User: How does a binder grip a surface made largely of loops, where exposed backbone and small polar residues lie among hydrophobic side chains? The target is an immunity protein 35 domain-containing protein from Lysobacter, possibly just one domain of it.

Target: MAAIDFEAARHLAQTRIASHAHLGQDEFVLVPEHTRETARGWVFFYNSREFVETGNASAMLAGNGPILVERDGTVIDLPTHCDWEEAIRTP

Starting minibinder: SVNQRFRKVAKWLQKKGINPELIEPIEIIKFLEELIKKLEKEAKTEEDFEILELAKEVRNYLRQ

Here is the predicted structure of the unmutated complex.
């Protein structure tokens, strides 16, 4: 039940986005400047490595809901259709 | 896949000199809503209508 630290949360988020990248041949990466820390935990944003490195919109992901990692280590995919702040106010 | 459909829309935009940088999925929905409005008024070519349909499909998928 111990709270995890940021580095553990980041690793959990990296693992979750790698699982989303399965057959697509893309590599997904976190966008660290967009990470939000809240009382509930951390919200991580991600995209394809190509988009992050080049800005090429044709590499940009569309189905990349943010990842909430709660302080107990629970990993939650947030929906694509609402603000992350609203999404984390509901259980 | 939704990413393949969105990539077609993005490539079409790039041919027109538009390279959006949208990080959060809600930004993508908002962008697509405006693009759909514009194309519904201005689409003329078969390609324009194909892009309109793809934009709607991606928007609808993300709104689920």
């Amino acid at each position: 039940m111990a709270a995890i630290d940021f580095e553990a949360a980041r690793h959990l988020a990296q693992t979750r986005i790698a699982s989303h990248a399965h057959l697509g041949q893309d590599e997904f990466v976190l966008v660290p400047e967009h990470t939000r820390e809240t009382a509930r935990g951390w919200v991580f944003f991600y995209n394809s490595r190509e988009f992050v490195e080049t800005g090429n919109a044709s590499a940009m992901l569309a189905g990349n809901g943010p990842i909430l990692v709660e302080r107990d280590g629970t990993v939650i995919d947030l929906p694509t259709h609402c603000d992350w702040e609203e999404a984390i106010r509901t259980p | 896949s939704v990413n393949q459909r969105f990539r077609k829309v993005a490539k079409w935009l790039q041919k027109k000199g538009i390279n959006p940088e949208l990080i959060e999925p809600i930004e993508i929905i908002k962008f697509l809503e405006e693009l759909i409005k514009k194309l519904e008024k201005e689409a003329k070519t078969e390609e324009d209508f194909e892009i309109l349909e793809l934009a709607k499909e991606v928007r609808n998928y993300l709104r689920q």

Advisor: It has to combine hydrogen bonding with close packing. In this 64-residue binder, helix 1 lies along target N56 to A62, the following loop reaches target H34, F45 and F51, and helices 2 and 3 meet the region around target T80. The structures are modelled, so every effect on binding is a prediction rather than a measurement. Each step is compared with the parent, the best design so far.

User: What does Q4P do in the binder's helix 1?

Advisor: Q4 has no consistent contact with the target. The variant scores far below the parent and has no reliable bound pose. Proline lacks a backbone NH and probably distorts the helix that presents binder N3, F6 and R7.

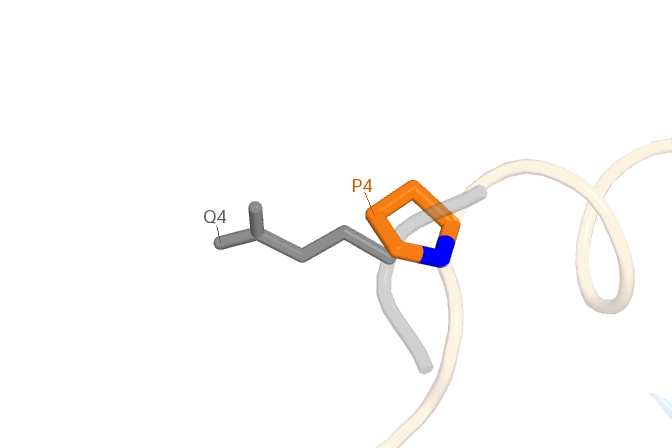
Q4P, with no target residue near enough to draw; close-ups show old side chains in gray, new ones in orange and target residues in blue. Dashes in these pictures mark polar contacts in a single prediction; some don't hold up in repeat predictions, and the text doesn't count them.

User: And V2W/R7L/A10K?

Advisor: V2 grazes target A62 and G63, R7 forms a salt bridge with target D26 and hydrogen-bonds to the S58 backbone, and A10 rests on target A57 and S58. This is a much poorer predicted binder, with uncertain placement. Losing arginine's charge or crowding the surface could be responsible, but the effects cannot be separated.

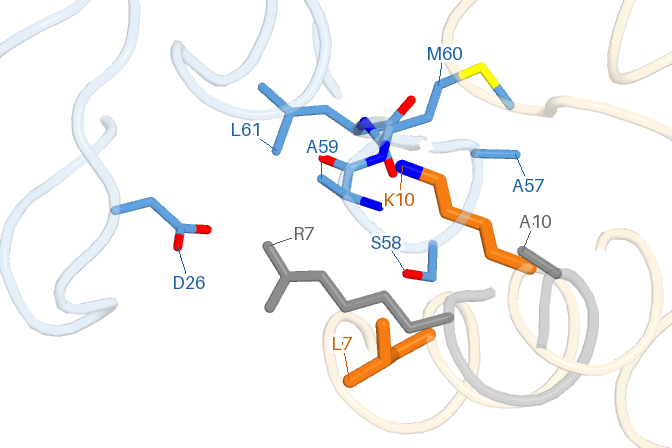
R7L and A10K overlaid on the parent's pose, beside target D26 and A57 through L61.

User: What about P20R/I23D/I26M?

Advisor: P20 touches target A57, I23 meets target H34 and F51, and I26 lies against target H81 and C82. Together the substitutions score far below the parent, and no convincing complex emerges. Adding charges where nonpolar residues packed may be costly, though no single change can be blamed.

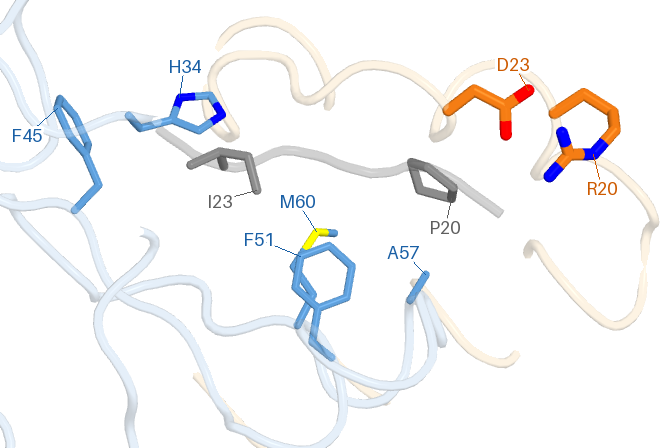
I23D and P20R overlaid on the parent's pose, with target H34, F45, F51, A57 and M60.

User: How does E21V fare in the binder's loop?

Advisor: E21 lies against target F51. The variant is a much better predicted binder and becomes the parent. Valine keeps that contact, and an aromatic face probably suits it better than a carboxylate that prefers water. Nearby, binder I23 gains target F45 and binder E24 hydrogen-bonds to target H34, while some packing by helices 2 and 3 is lost.

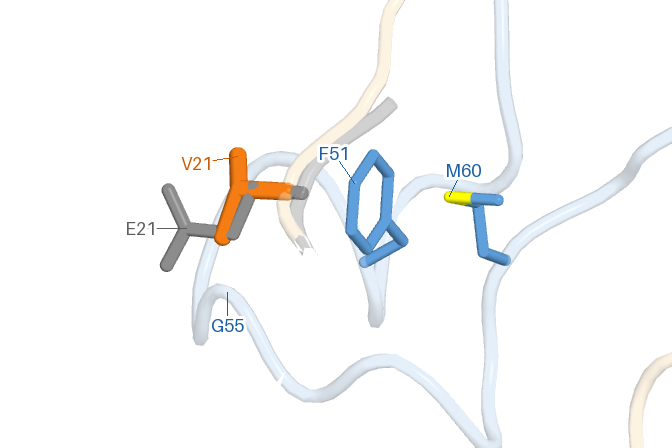
E21V with target F51, G55 and M60.

User: What happens with Q64S at the binder's C terminus?

Advisor: In this parent Q64 only brushes target H81. Serine scores above it and is carried forward with V21. It makes the same marginal contact, and binder Q14 gains a hydrogen bond to target S58, but the local contacts do not explain the improvement.

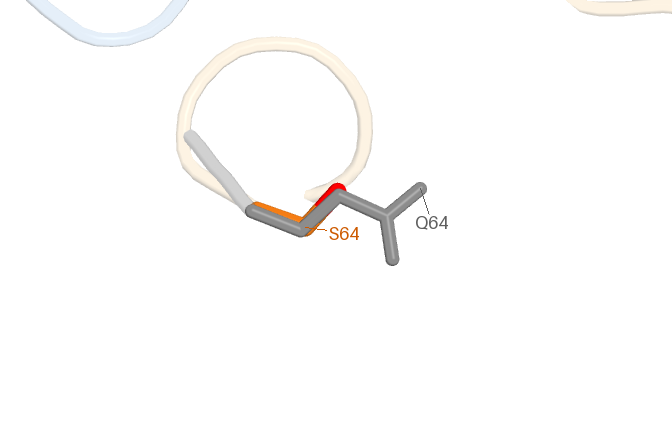
Q64S, with no target residue close enough to show.

User: And L22F?

Advisor: L22 sits against target M60. The substitution gives a far poorer predicted binder. Phenylalanine still meets M60, but neighboring binder I23 loses target V31 and F51, suggesting that the ring shifts the loop unfavorably in this background.

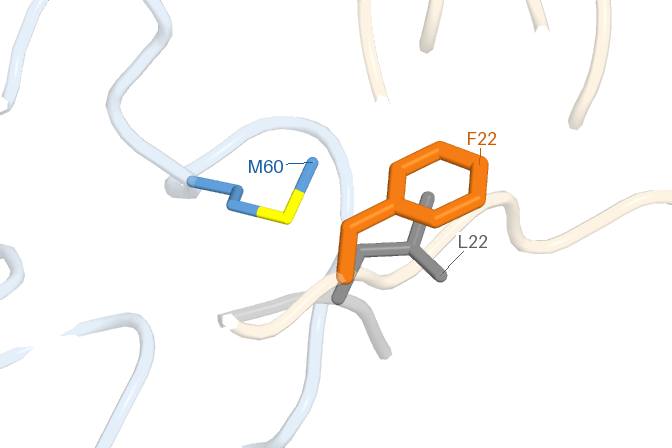
L22F beside target M60.

User: What does E24D change?

Advisor: E24 hydrogen-bonds to target H34, packs against H34 and F45, and forms a salt bridge with target R36, despite the negative target D83 nearby. Aspartate scores far below the parent. It keeps F45 and stays near D83 but loses H34 and R36. One methylene shorter, it apparently retains the repulsion without reaching the favorable partners.

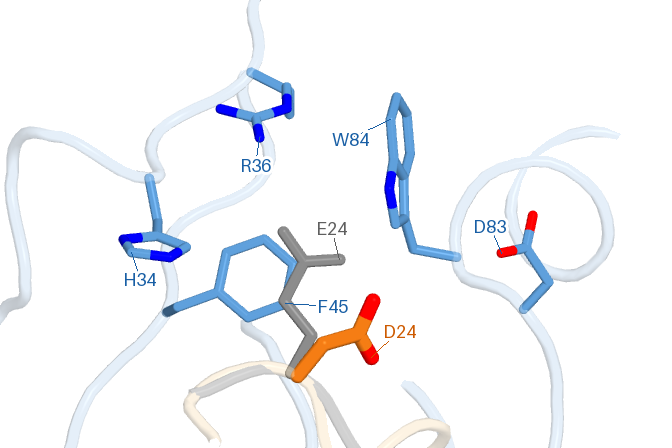
E24D among target H34, R36, F45, D83 and W84.

User: How about N19T?

Advisor: N19 hydrogen-bonds to the backbone of target G55 and A57. With threonine, the design is a much poorer predicted binder and cannot be placed confidently. Although polar, the shorter, branched side chain probably cannot reproduce the amide's bonding geometry.

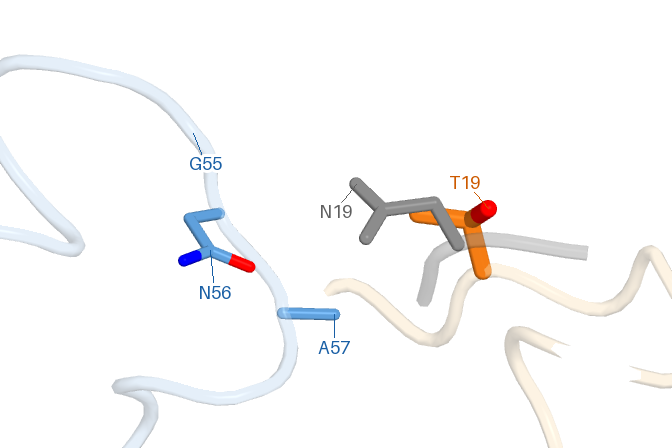
N19T with target G55, N56 and A57.

User: And I26F in helix 2?

Advisor: Binder I26 now just grazes target D83. The variant scores far below the parent. The ring packs against target H81, C82 and D83, but binder N3 and Q14 lose hydrogen bonds to target G63 and S58. Extra local packing may come at the expense of fit elsewhere.

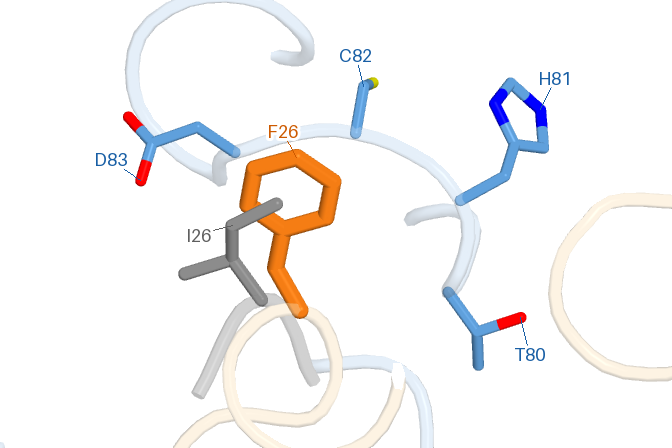
I26F beside target T80, H81, C82 and D83.

User: What comes of N19F?

Advisor: This replaces the amide bonded to the backbone of target G55 and A57. The result is a far poorer predicted binder without a dependable pose. Phenylalanine's side chain cannot make those hydrogen bonds, which, like the threonine result, suggests they matter.

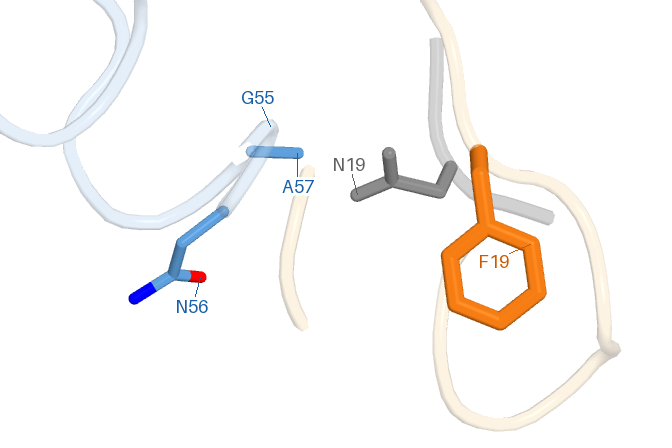
N19F near target G55, N56 and A57.

User: What about E24I?

Advisor: E24 engages target H34, R36 and F45, close to D83. Isoleucine scores far below the parent, leaving the binding mode unresolved. It removes the like-charge pairing, but also any possible salt bridge or side-chain hydrogen bond. Taken with aspartate, this suggests that both reach and polarity count.

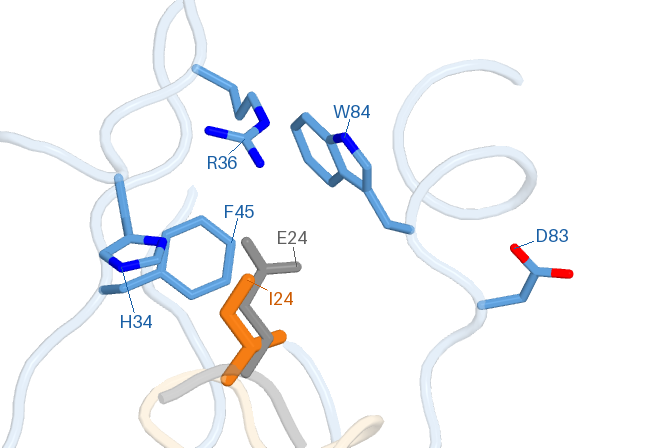
E24I with target H34, R36, F45, D83 and W84.

User: And L62T in helix 3?

Advisor: Binder L62 packs against target G63 and T80, while its backbone hydrogen-bonds to target T80 and H81. The variant is a poorer predicted binder. Threonine preserves the backbone bonds but loses the packing, so leucine's larger nonpolar surface probably contributes.

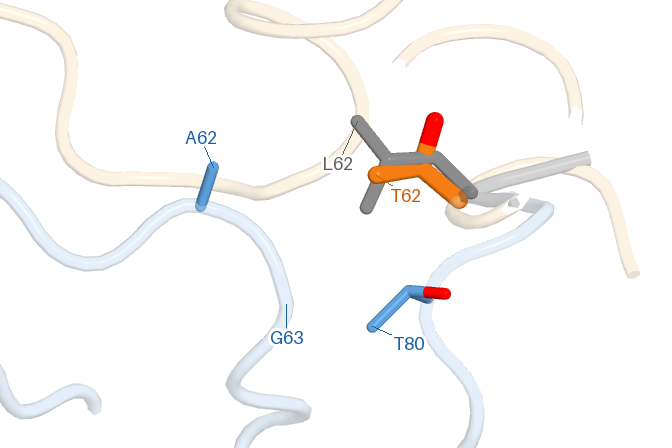
L62T beside target A62, G63 and T80.

User: How does A10M/E24D/I26F turn out?

Advisor: A10 touches target A57, E24 engages target H34, R36 and F45, and I26 skims target D83. The combination scores far below the parent. Methionine keeps A57, aspartate again loses H34 and R36, and phenylalanine covers target H81 through D83. Two of these substitutions are unfavorable alone, and their costs plausibly persist here.

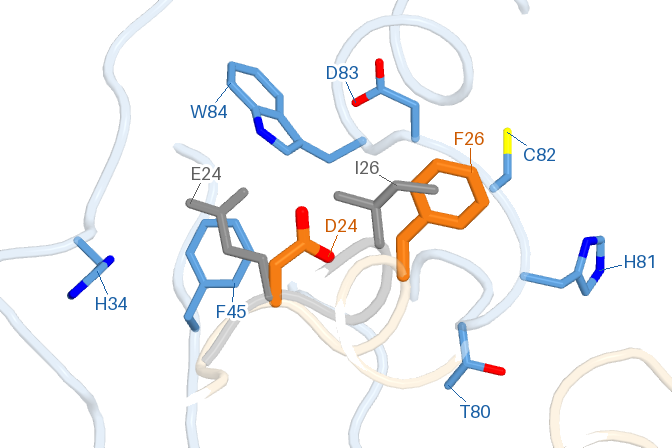
E24D and I26F with target H34, F45 and T80 through W84.

User: And Q14L/L22F/I26F?

Advisor: Q14 hydrogen-bonds to target N56 and S58, L22 rests on target M60, and I26 skims target D83. This is a better predicted binder, and all three substitutions enter the parent. L14 packs against target S58, while F22 only brushes target N47 and M60. F26 covers target H81 through D83 and makes a backbone-to-backbone hydrogen bond with target T80. Binder R7 gains a salt bridge to target D26 and contacts with A59, although binder E24 loses its hydrogen bond to target H34.

Each phenylalanine alone scores far below the same parent, so their effects depend on context. The combination may let the binder settle differently, but Q14L is never tested alone and cannot take the credit.

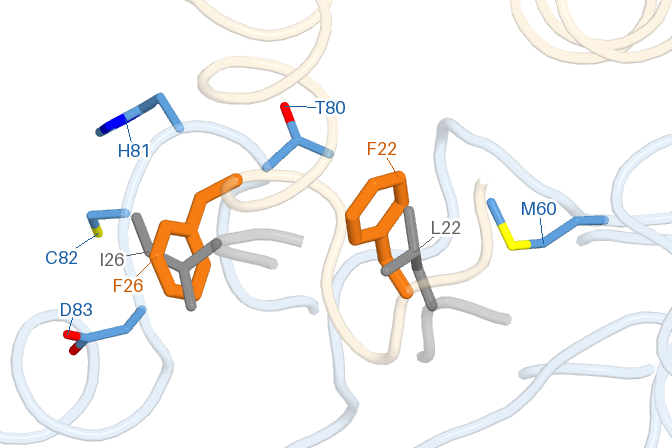
I26F and L22F with target M60 and T80 through D83.

User: What does P25Y/F26K/L62Q do?

Advisor: P25 nestles against target N64, G65 and T80, F26 contacts target T80 through D83, and L62 meets target T80 and H81. The variant scores far below the parent, with no trustworthy pose. Making three packing residues more polar probably disrupts this patch, though their shares are unknown.

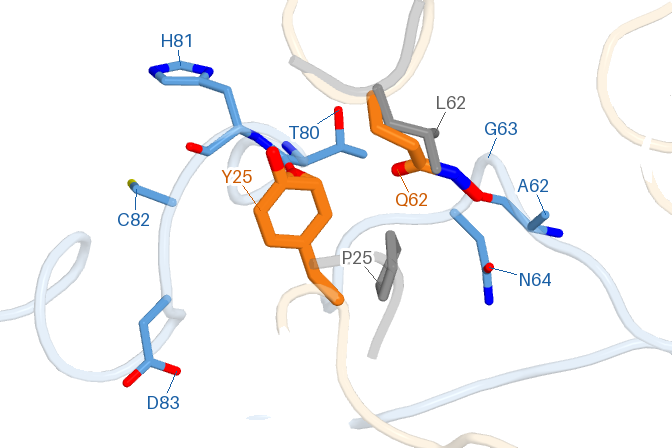
P25Y and L62Q near target A62 through N64 and T80 through D83.

User: And P25H by itself?

Advisor: Proline's compact ring fits against target N64, G65 and T80. Histidine makes a much poorer predicted binder whose position on the target is uncertain. Its larger ring may not fit, and proline's constraint at the start of helix 2 is gone.

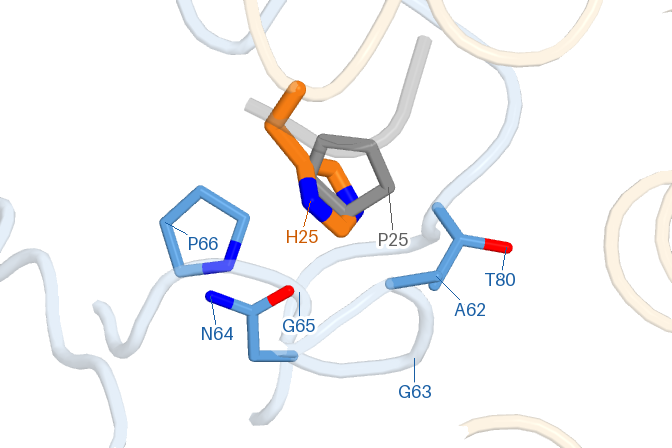
P25H with target A62 through P66 and T80.

User: What about P25S?

Advisor: The same packing against target N64, G65 and T80 is involved. Serine scores below the parent, though less severely than histidine. It keeps T80 and hydrogen-bonds to target N64 and the A62 backbone. A small residue seems to fit, but these bonds apparently do not replace proline's packing and rigidity.

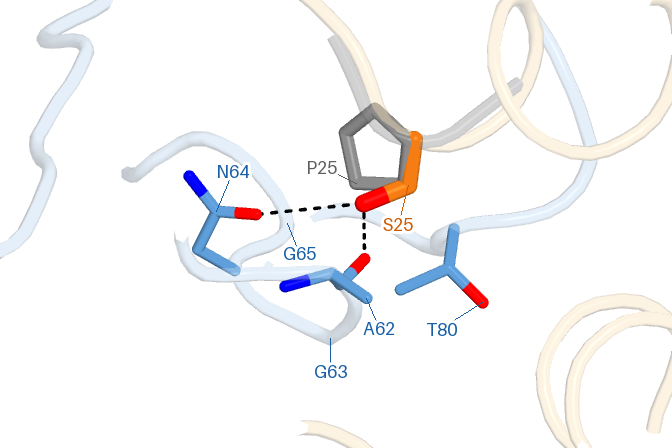
P25S beside target A62 through G65 and T80.

User: How does N19E fare?

Advisor: N19 still bonds to the backbone of target G55 and A57. The glutamate variant is a far poorer predicted binder. It makes only glancing contact with both residues, probably because it is longer and cannot donate hydrogen bonds as the amide does.

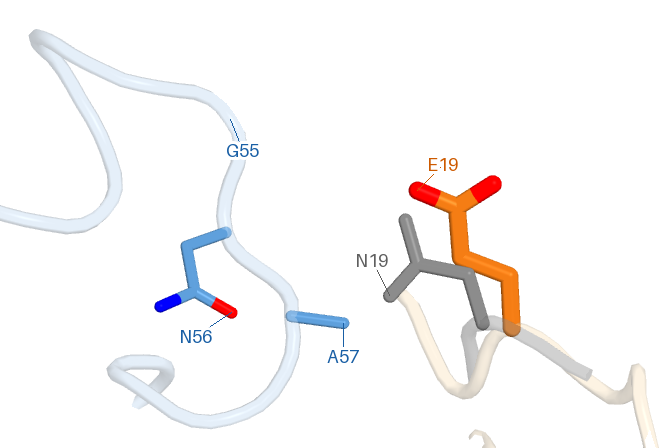
N19E with target G55, N56 and A57.

User: And R7G/A10M/F22Y?

Advisor: R7 pairs with target D26, packs against S58 and A59, and bonds to the A59 and M60 backbone. A10 touches target A57, and F22 brushes target N47 and M60. The set scores far below the parent. G7 retains only a faint contact with target S58, M10 keeps target A57, and Y22 hydrogen-bonds to target H34 while packing against H34 and F51. Losing arginine's network is a plausible cause, but it is not isolated.

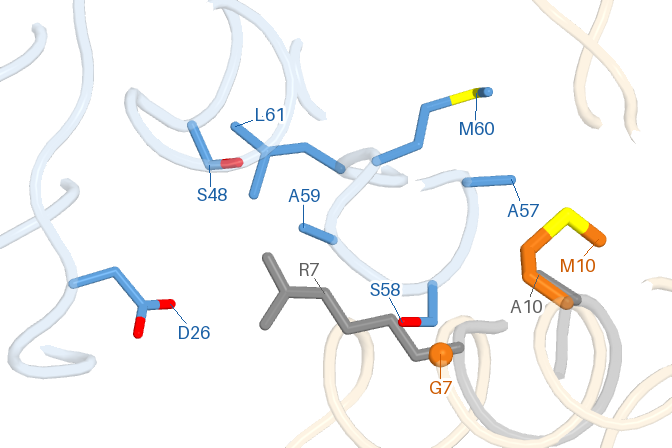
R7G and A10M near target D26, S48 and A57 through L61.

User: Which design is best overall, and what does this target want?

Advisor: The best carries Q14L/E21V/L22F/I26F/Q64S. It is a much better predicted binder than the start, with a confidently modelled interface.

Final sequence: SVNQRFRKVAKWLLKKGINPVFIEPFEIIKFLEELIKKLEKEAKTEEDFEILELAKEVRNYLRS

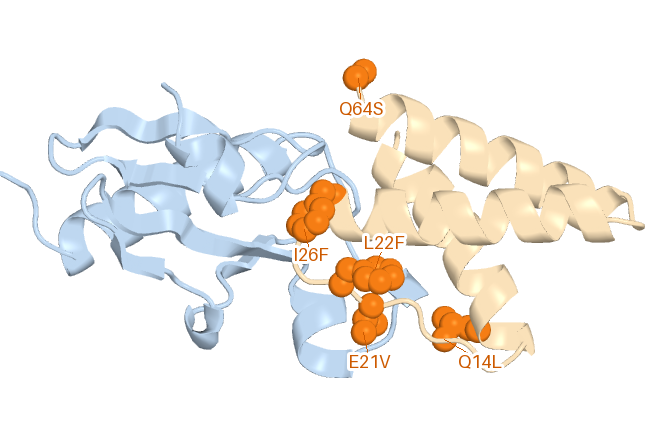
The final complex, with the target in pale blue, the binder in pale orange and side chains changed from the start as orange spheres.

The predictions favor precisely placed polar groups beside compact nonpolar ones. In the binder's loop, that means asparagine at 19 for the backbone of target G55 and A57, valine at 21 against target F51, A57 and M60, and a full-length glutamate at 24, which ends up against target F45 and W84. Around target T80, they favor proline at binder 25 and leucine at binder 62.

Support is less direct for binder R7 pairing with target D26, a small residue at binder 10 and a hydrophobic one at 23, since these change only in groups. Binder N3, F6, I28 and I29 also line the interface but are untested. Phenylalanines at binder 22 and 26 are favored only in the combination that includes L14.

The predictions argue against proline within helix 1, replacing the amide at binder 19, a carboxylate at 21, a shorter or nonpolar side chain at 24, and bulk at 25.